# Substitutions in a nanobody against a Rieske domain-containing protein

A loop glutamate, within reach of all three of the nanobody's binding loops (CDRs), distinguishes this site on a Rieske domain-containing protein from Bacillaceae.

Target sequence: MPVQAVKINLGKVRDFTKGTGTKVDLLKLSIAVFRLSDGTFRAIHNRCPRGEELVNGVVLKEYLFCEYHDCEIHLSNGKVEAGNEVVETFLVEVDKGFVYLTLE

Starting nanobody: EVQLLESGGGEVQPGGSLRLSCAASGFTFSSSNMSWYRQAPGKQREWVSTILIKGKPIYAESVKGRFTISRDNAKNTLYLQMSSLRAEDTAVYYCATPNRDKPSGVDGKNSRYWGQGTLVTVKP

Backbone model:
């Protein structure tokens, strides 16, 4: 049986401030959704390999600087710079002025 | 309750300097990154600079080399030293810090606490 994706309406694009993150907490999953300076969206698991939340980090271009250390995470692929860790990413799309998060 | 109170704004000539301050209370200042944003008339608010918890500064490209962010954890105060000011730097400058008590759900407006702002005017 094919696995159906679940789309979650996160709200209007205009309610997301560029360069900031929004926390989306689902039952056992915490997701950080970022709006980049170019207006596009990225979504990652809201936990770095060291156990800290990522949502309050600084977004610069396609990179996230976590608030506690010099860790730098590429938001399109989840790769942690200067390491071999990867943070899970999620599909986020804009449709008719609304932001949708897709879960498997 | 979180409070952020900016000061130090004013009028300057092009090439001039100003130092902005943000007095913070109601949260553990030393355990939060701190940011400056600005909003020019008729434009959306834009990020200017952040100083991370361990003191690493990060700057928007448009201000890199001209602005210096710093913090004094003993005084719970964030600073922005602005130099080589240009007409396009005219804006209301806001101090901001993450909202760590954000409730479940999604609303980009709840991701940060903001101060009231301080106006910086660079005369043409």
């Amino acid at each position: 049986m094919p696995v159906q994706a679940v789309k979650i309406n996160l709200g209007k694009v205009r309610d997301f401030t560029k360069g900031t993150g929004t926390k989306v907490d689902l039952l056992k999953l915490s997701i950080a959704v970022f709006r980049l300076s170019d207006g596009t969206f990225r979504a990652i698991h809201n936990r770095c390999p060291r156990g800290e939340e990522l949502v309050n980090g600084v977004v610069l271009k396609e990179y996230l600087f976590c608030e506690y250390h010099d860790c730098e995470i590429h938001l399109s692929n989840g790769k942690v710079e200067a390491g071999n860790e990867v943070v899970e990413t999620f599909l986020v799309e804009v449709d008719k002025g609304f932001v949708y998060l897709t879960l498997e | 309750e979180v409070q952020l109170l900016e000061s130090g704004g004013g009028e300057v000539q092009p090439g001039g300097s100003l130092r902005l301050s943000c007095a913070a209370s109601g949260f553990t200042f030393s355990s939060s990154n701190m940011s400056w944003y600005r909003q020019a008339p008729g434009k959306q608010r834009e990020w200017v600079s952040t100083i991370l918890i361990k003191g690493k500064p990060i700057y928007a490209e448009s201000v890199k080399g001209r602005f210096t962010i710093s913090r004094d954890n003993a005084k719970n105060t964030l600073y922005l030293q602005m130099s080589s000011l240009r007409a396009e730097d005219t804006a209301v400058y806001y101090c901001a810090t993450p909202n760590r008590d954000k409730p479940s759900g999604v609303d980009g407006k709840n991701s940060r606490y903001w101060g009231q702002g301080t106006l910086v005017t660079v005369k043409p």

Numbering is sequential along each chain and follows no antibody scheme, and the glutamate is target E67. All structures here are predictions, and effects on binding are computed from them rather than measured. Each variant makes substitutions in the template, the best nanobody so far.

## N33L + K56V + Y59L

In CDR1, N33 hydrogen-bonds to the backbone of target N56 and rests against E67. In CDR2, K56 grazes target F65 and D70, and Y59 grazes L60. Computed binding drops sharply. No reliable pose emerges, but leucine's inability to form a side-chain hydrogen bond may contribute.

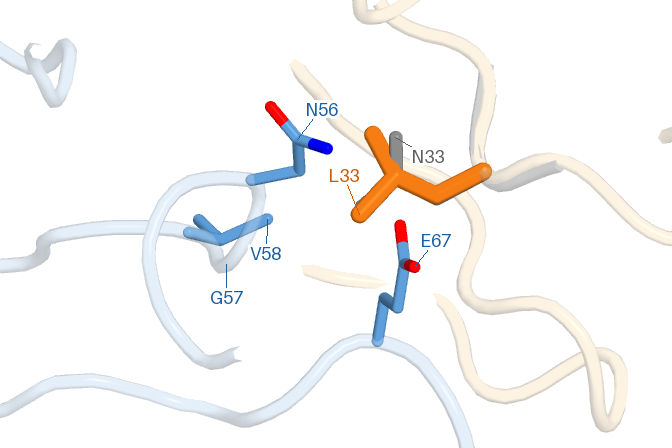
N33L overlaid on the template's pose near target N56, V58 and E67, with the old side chain gray, the new one orange and the target blue. These views use one predicted model apiece and draw its polar contacts as dashes; the text follows the consensus of the predictions, so the two can differ.

## K56V + P98K + S104I

K56V returns with substitutions in CDR3, where P98 lies against target N56 and S104 brushes D25. The combination is computed to be strongly unfavorable. Its contacts are uncertain, though losing proline may loosen the loop.

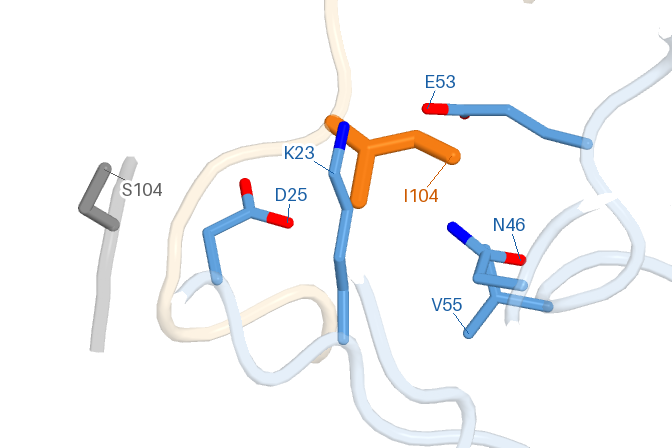
S104I overlaid on the template's pose near target K23, D25 and V55.

## R100N + G108A + S111G

In CDR3, R100 forms a salt bridge with target E67, G108 skims D15, F16, T17 and T22, and S111 skims T20 and G21. Computed binding goes down. The pose is doubtful, and losing the charge opposite E67 is a plausible cause.

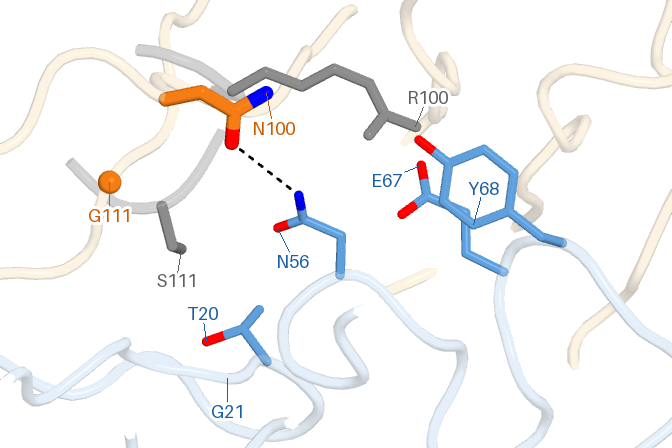
R100N + S111G with target T20, G21 and E67.

## P98S + K102S + G108E

P98 meets target N56, while K102, also in CDR3, and G108 lightly touch T22. A large fall in computed binding follows, without a dependable pose. The loop may lose rigidity, and the new glutamate could repel target D15.

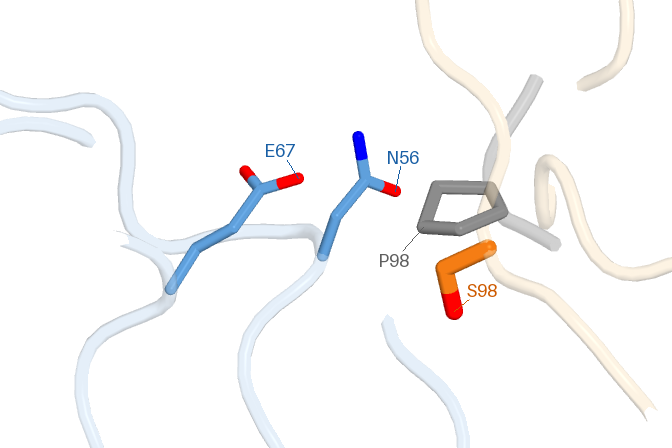
P98S beside target N56 and E67.

## P98H + D107Q + S111Y

Besides the proline at target N56, this replaces CDR3's D107, marginally touching D15, and S111, near T20 and G21. Computed binding falls steeply. The new rings may be hard to accommodate, but no trustworthy structure shows this.

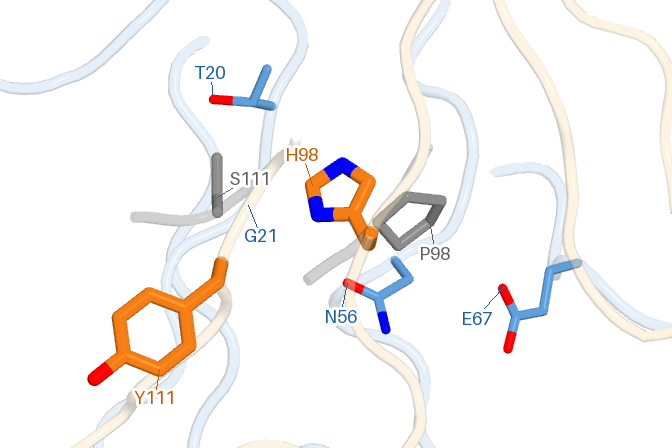
P98H + S111Y overlaid on the template's pose near target T20, G21 and N56.

## I53K + G105Y + S111N

I53 in CDR2 shares a backbone hydrogen bond with target E67 and leans on E67 and Y68. In CDR3, G105 grazes target K23, and S111 grazes T20 and G21. The set is computed to be unfavorable. Its placement is unclear, though lysine may cover the tyrosine ring less well.

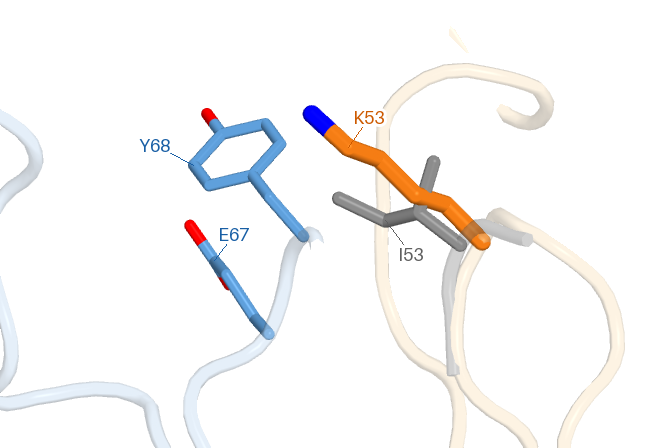
I53K overlaid on the template's pose near target E67 and Y68.

## L52K + K102Y + D107F

L52 in CDR2 sits against target E67, while K102 and D107 just reach T22 and D15, respectively. Computed binding goes far down, with no credible pose. Lysine might seem to suit a nearby glutamate, but partly burying a charge can cost more than pairing returns.

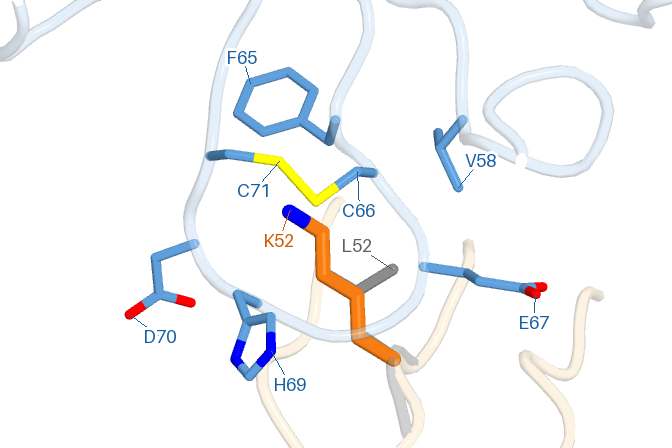
L52K overlaid on the template's pose near target F65, E67 and D70.

## T50I + L52I + R100L

T50 in CDR2 contacts target V58, and L52 and R100 both meet E67. This variant is computed to be much less favorable. New contacts cannot be assigned, but leucine cannot keep the salt bridge, which probably matters.

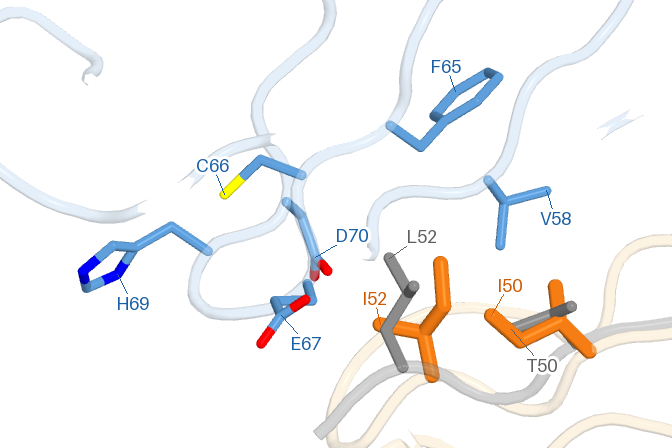
T50I + L52I with target V58, F65 and E67.

## N33K + P98L + R100N

N33 and P98 engage target N56, while N33 and R100 engage E67. The loss in computed binding is large. No pose is convincing, perhaps because neighboring supports disappear together.

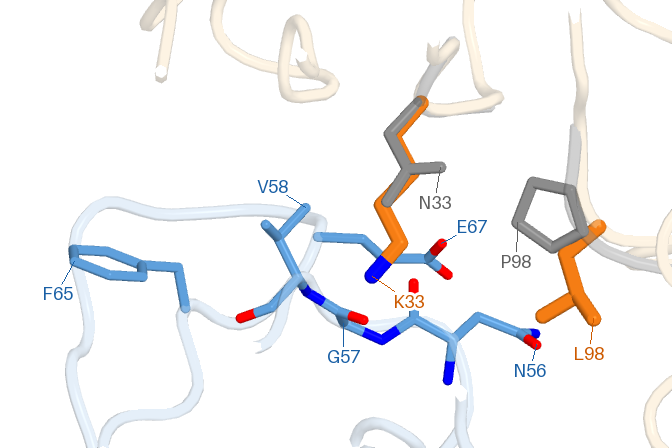
N33K + P98L overlaid on the template's pose near target N56, V58 and E67.

## N33V + V106I + R112F

N33 bonds to target N56. In CDR3, V106 nestles against target F16, T22 and V24, and R112 against T20. Computed binding declines. The geometry is unresolved, though valine, like leucine, removes a potentially useful polar group from position 33.

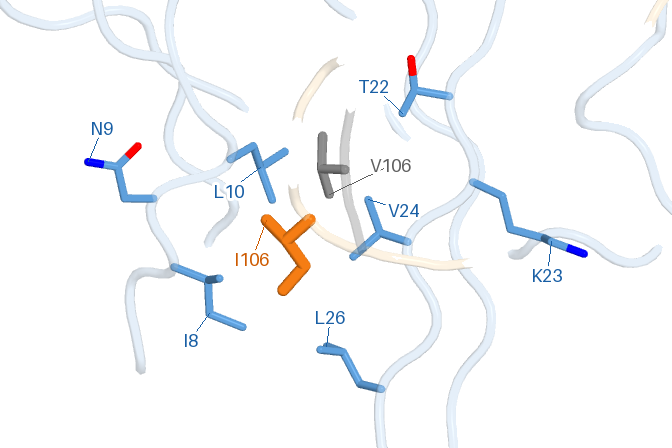
V106I among target L10, T22 and V24.

## L52K + R100K + V106Y

L52 and R100 contact target E67, and V106 covers the patch around F16. Together these substitutions are computed to be highly unfavorable, and the pose is unreliable. Lysine keeps arginine's charge but may lack the reach or bonding geometry needed at position 100.

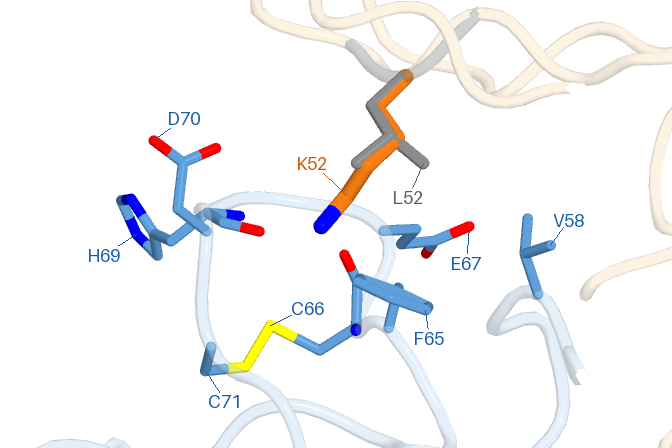
L52K overlaid on the template's pose beside target V58, F65 and E67.

## Y59R + P98L + G108D

Y59 brushes target L60, P98 abuts N56, and G108 lies near D15. Computed binding plunges. With no firm pose, the missing proline and an acid close to D15 are only suspects.

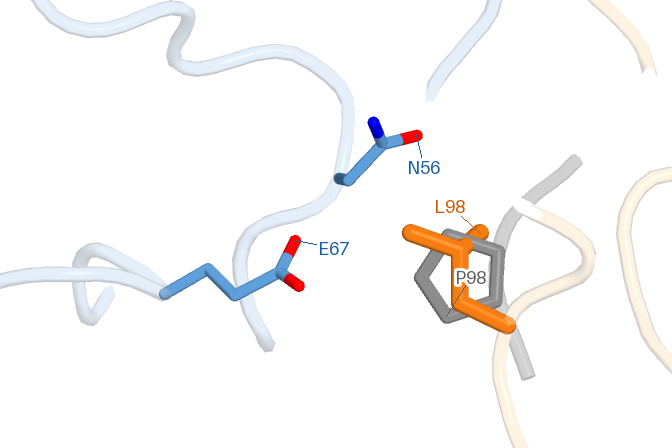
P98L beside target N56 and E67.

## T50R + P98A + V106I

T50 touches target V58, P98 touches N56, and V106 touches F16, T22 and V24. Here computed binding goes down. Arginine may be too long and polar for the surface at V58, although its placement is uncertain.

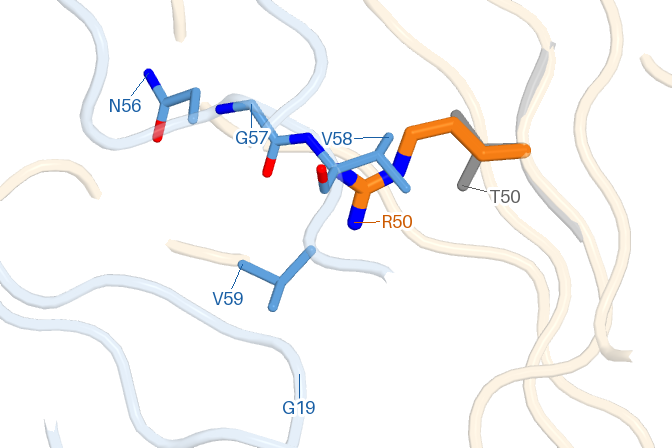
T50R overlaid on the template's pose near target N56, G57 and V58.

## K56Y + V106E + G108Y

K56 skims target F65 and D70, while V106 and, more faintly, G108 meet F16 and T22. The result is computed to be very unfavorable. No clear pose is available, but glutamate plausibly suits neither the nonpolar patch nor nearby target D15.

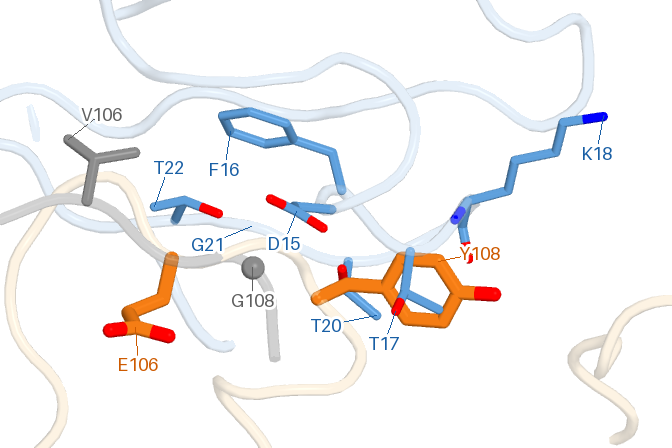
V106E + G108Y overlaid on the template's pose near target D15, F16 and T22.

## I53R + R100K + G108D

I53 lies along target E67 and Y68, R100 pairs with E67, and G108 borders D15. Computed binding decreases greatly. Disturbing both ends of the site could explain this, though the contacts remain unknown.

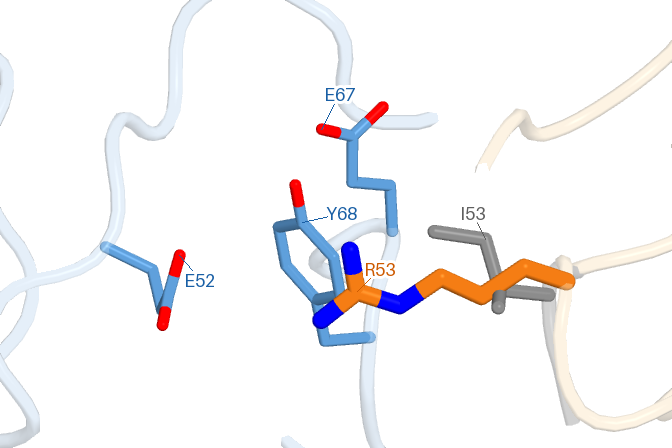
I53R overlaid on the template's pose near target E52, E67 and Y68.

## I53T + V106R + G108L

The template is still the starting nanobody, with I53 on target E67 and Y68, V106 on F16, T22 and V24, and G108 grazing D15 through T17 and T22. Computed binding goes up sharply, and this variant becomes the template.

T53 hydrogen-bonds to the backbone of target E67 and stays against Y68. R106 bonds to the backbone of target L10 and lies along D15 and F16, while L108 only brushes T17 and T20. Elsewhere, N33 gains a backbone hydrogen bond to target E67, K56 settles on F65, and P103 pairs backbones with K23. Framework W47 loses its contact with target L60, and R112 loses T20.

Arginine may help because its long stem can cover F16 while its charged tip donates a hydrogen bond near an acidic residue. No substitution is tested alone, however, so the credit belongs to the set.

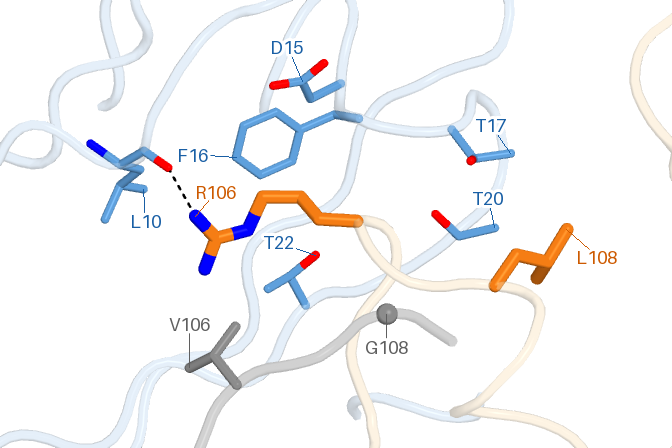
V106R + G108L near target L10, D15, F16 and T17, with the previous nanobody overlaid on the new pose.

## N33S + T53I + G105S

In the new template, N33 bonds to target N56 and E67, T53 bonds to E67 and touches Y68, and the backbone of G105 bonds to T17, G21 and T22. The combination is computed to be favorable and is carried forward.

S33 hydrogen-bonds to target E67, and I53 restores the backbone pairing with E67 while resting on it and Y68. S105 merely grazes target G21 and T22, and P103 loses contact with V55, but R106 now pairs backbones with T17 and W47 regains L60. A closer fit around E67 and the new bond to T17 may outweigh the bonds lost at position 105.

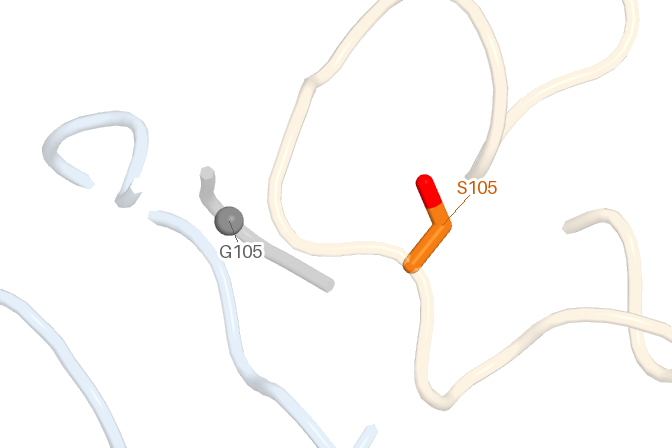
G105S with the previous nanobody overlaid on the new pose and no target residue near enough to draw.

## What this target wants from a binder

The best design overall carries N33S + G105S + V106R + G108L. Its computed binding is far above that of the start, and its interface is predicted with moderate confidence.

Final nanobody: EVQLLESGGGEVQPGGSLRLSCAASGFTFSSSSMSWYRQAPGKQREWVSTILIKGKPIYAESVKGRFTISRDNAKNTLYLQMSSLRAEDTAVYYCATPNRDKPSSRDLKNSRYWGQGTLVTVKP

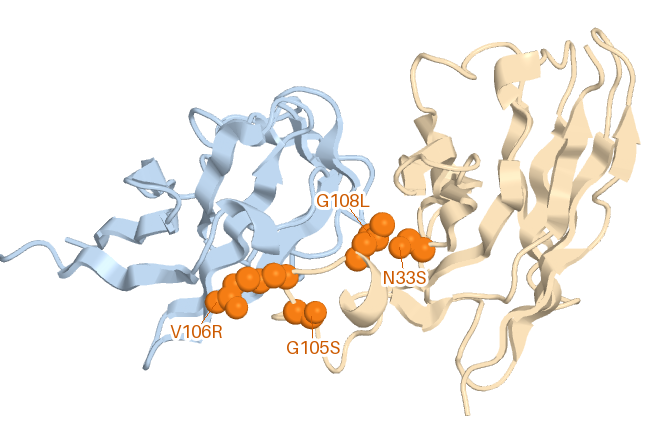
The final complex, with the target pale blue, the nanobody pale orange and side chains that differ from the start as orange spheres.

The predictions favor surrounding target E67 with a small polar side chain at nanobody position 33, a salt-bridging arginine at 100, and a branched residue at 53 that also covers target Y68. They favor keeping proline at 98 against target N56. Nanobody W47, T50 and I58 supply nonpolar surface for the target's V58, L60 and F65 patch, while K56 lies across F65 and D70 and forms a salt bridge with E72.

At the other end, the predictions favor arginine at 106, accompanied by leucine at 108, reaching target L10, D15 and F16. Backbone hydrogen bonds hold this part of CDR3 to target T17 and K23.

They argue against replacing P98 or R100, placing positive charges at 50, 52 or 53, putting nonpolar or long side chains at 33, and adding acids at 106 or 108. Each of these appears only alongside other substitutions, so its individual cost remains an inference.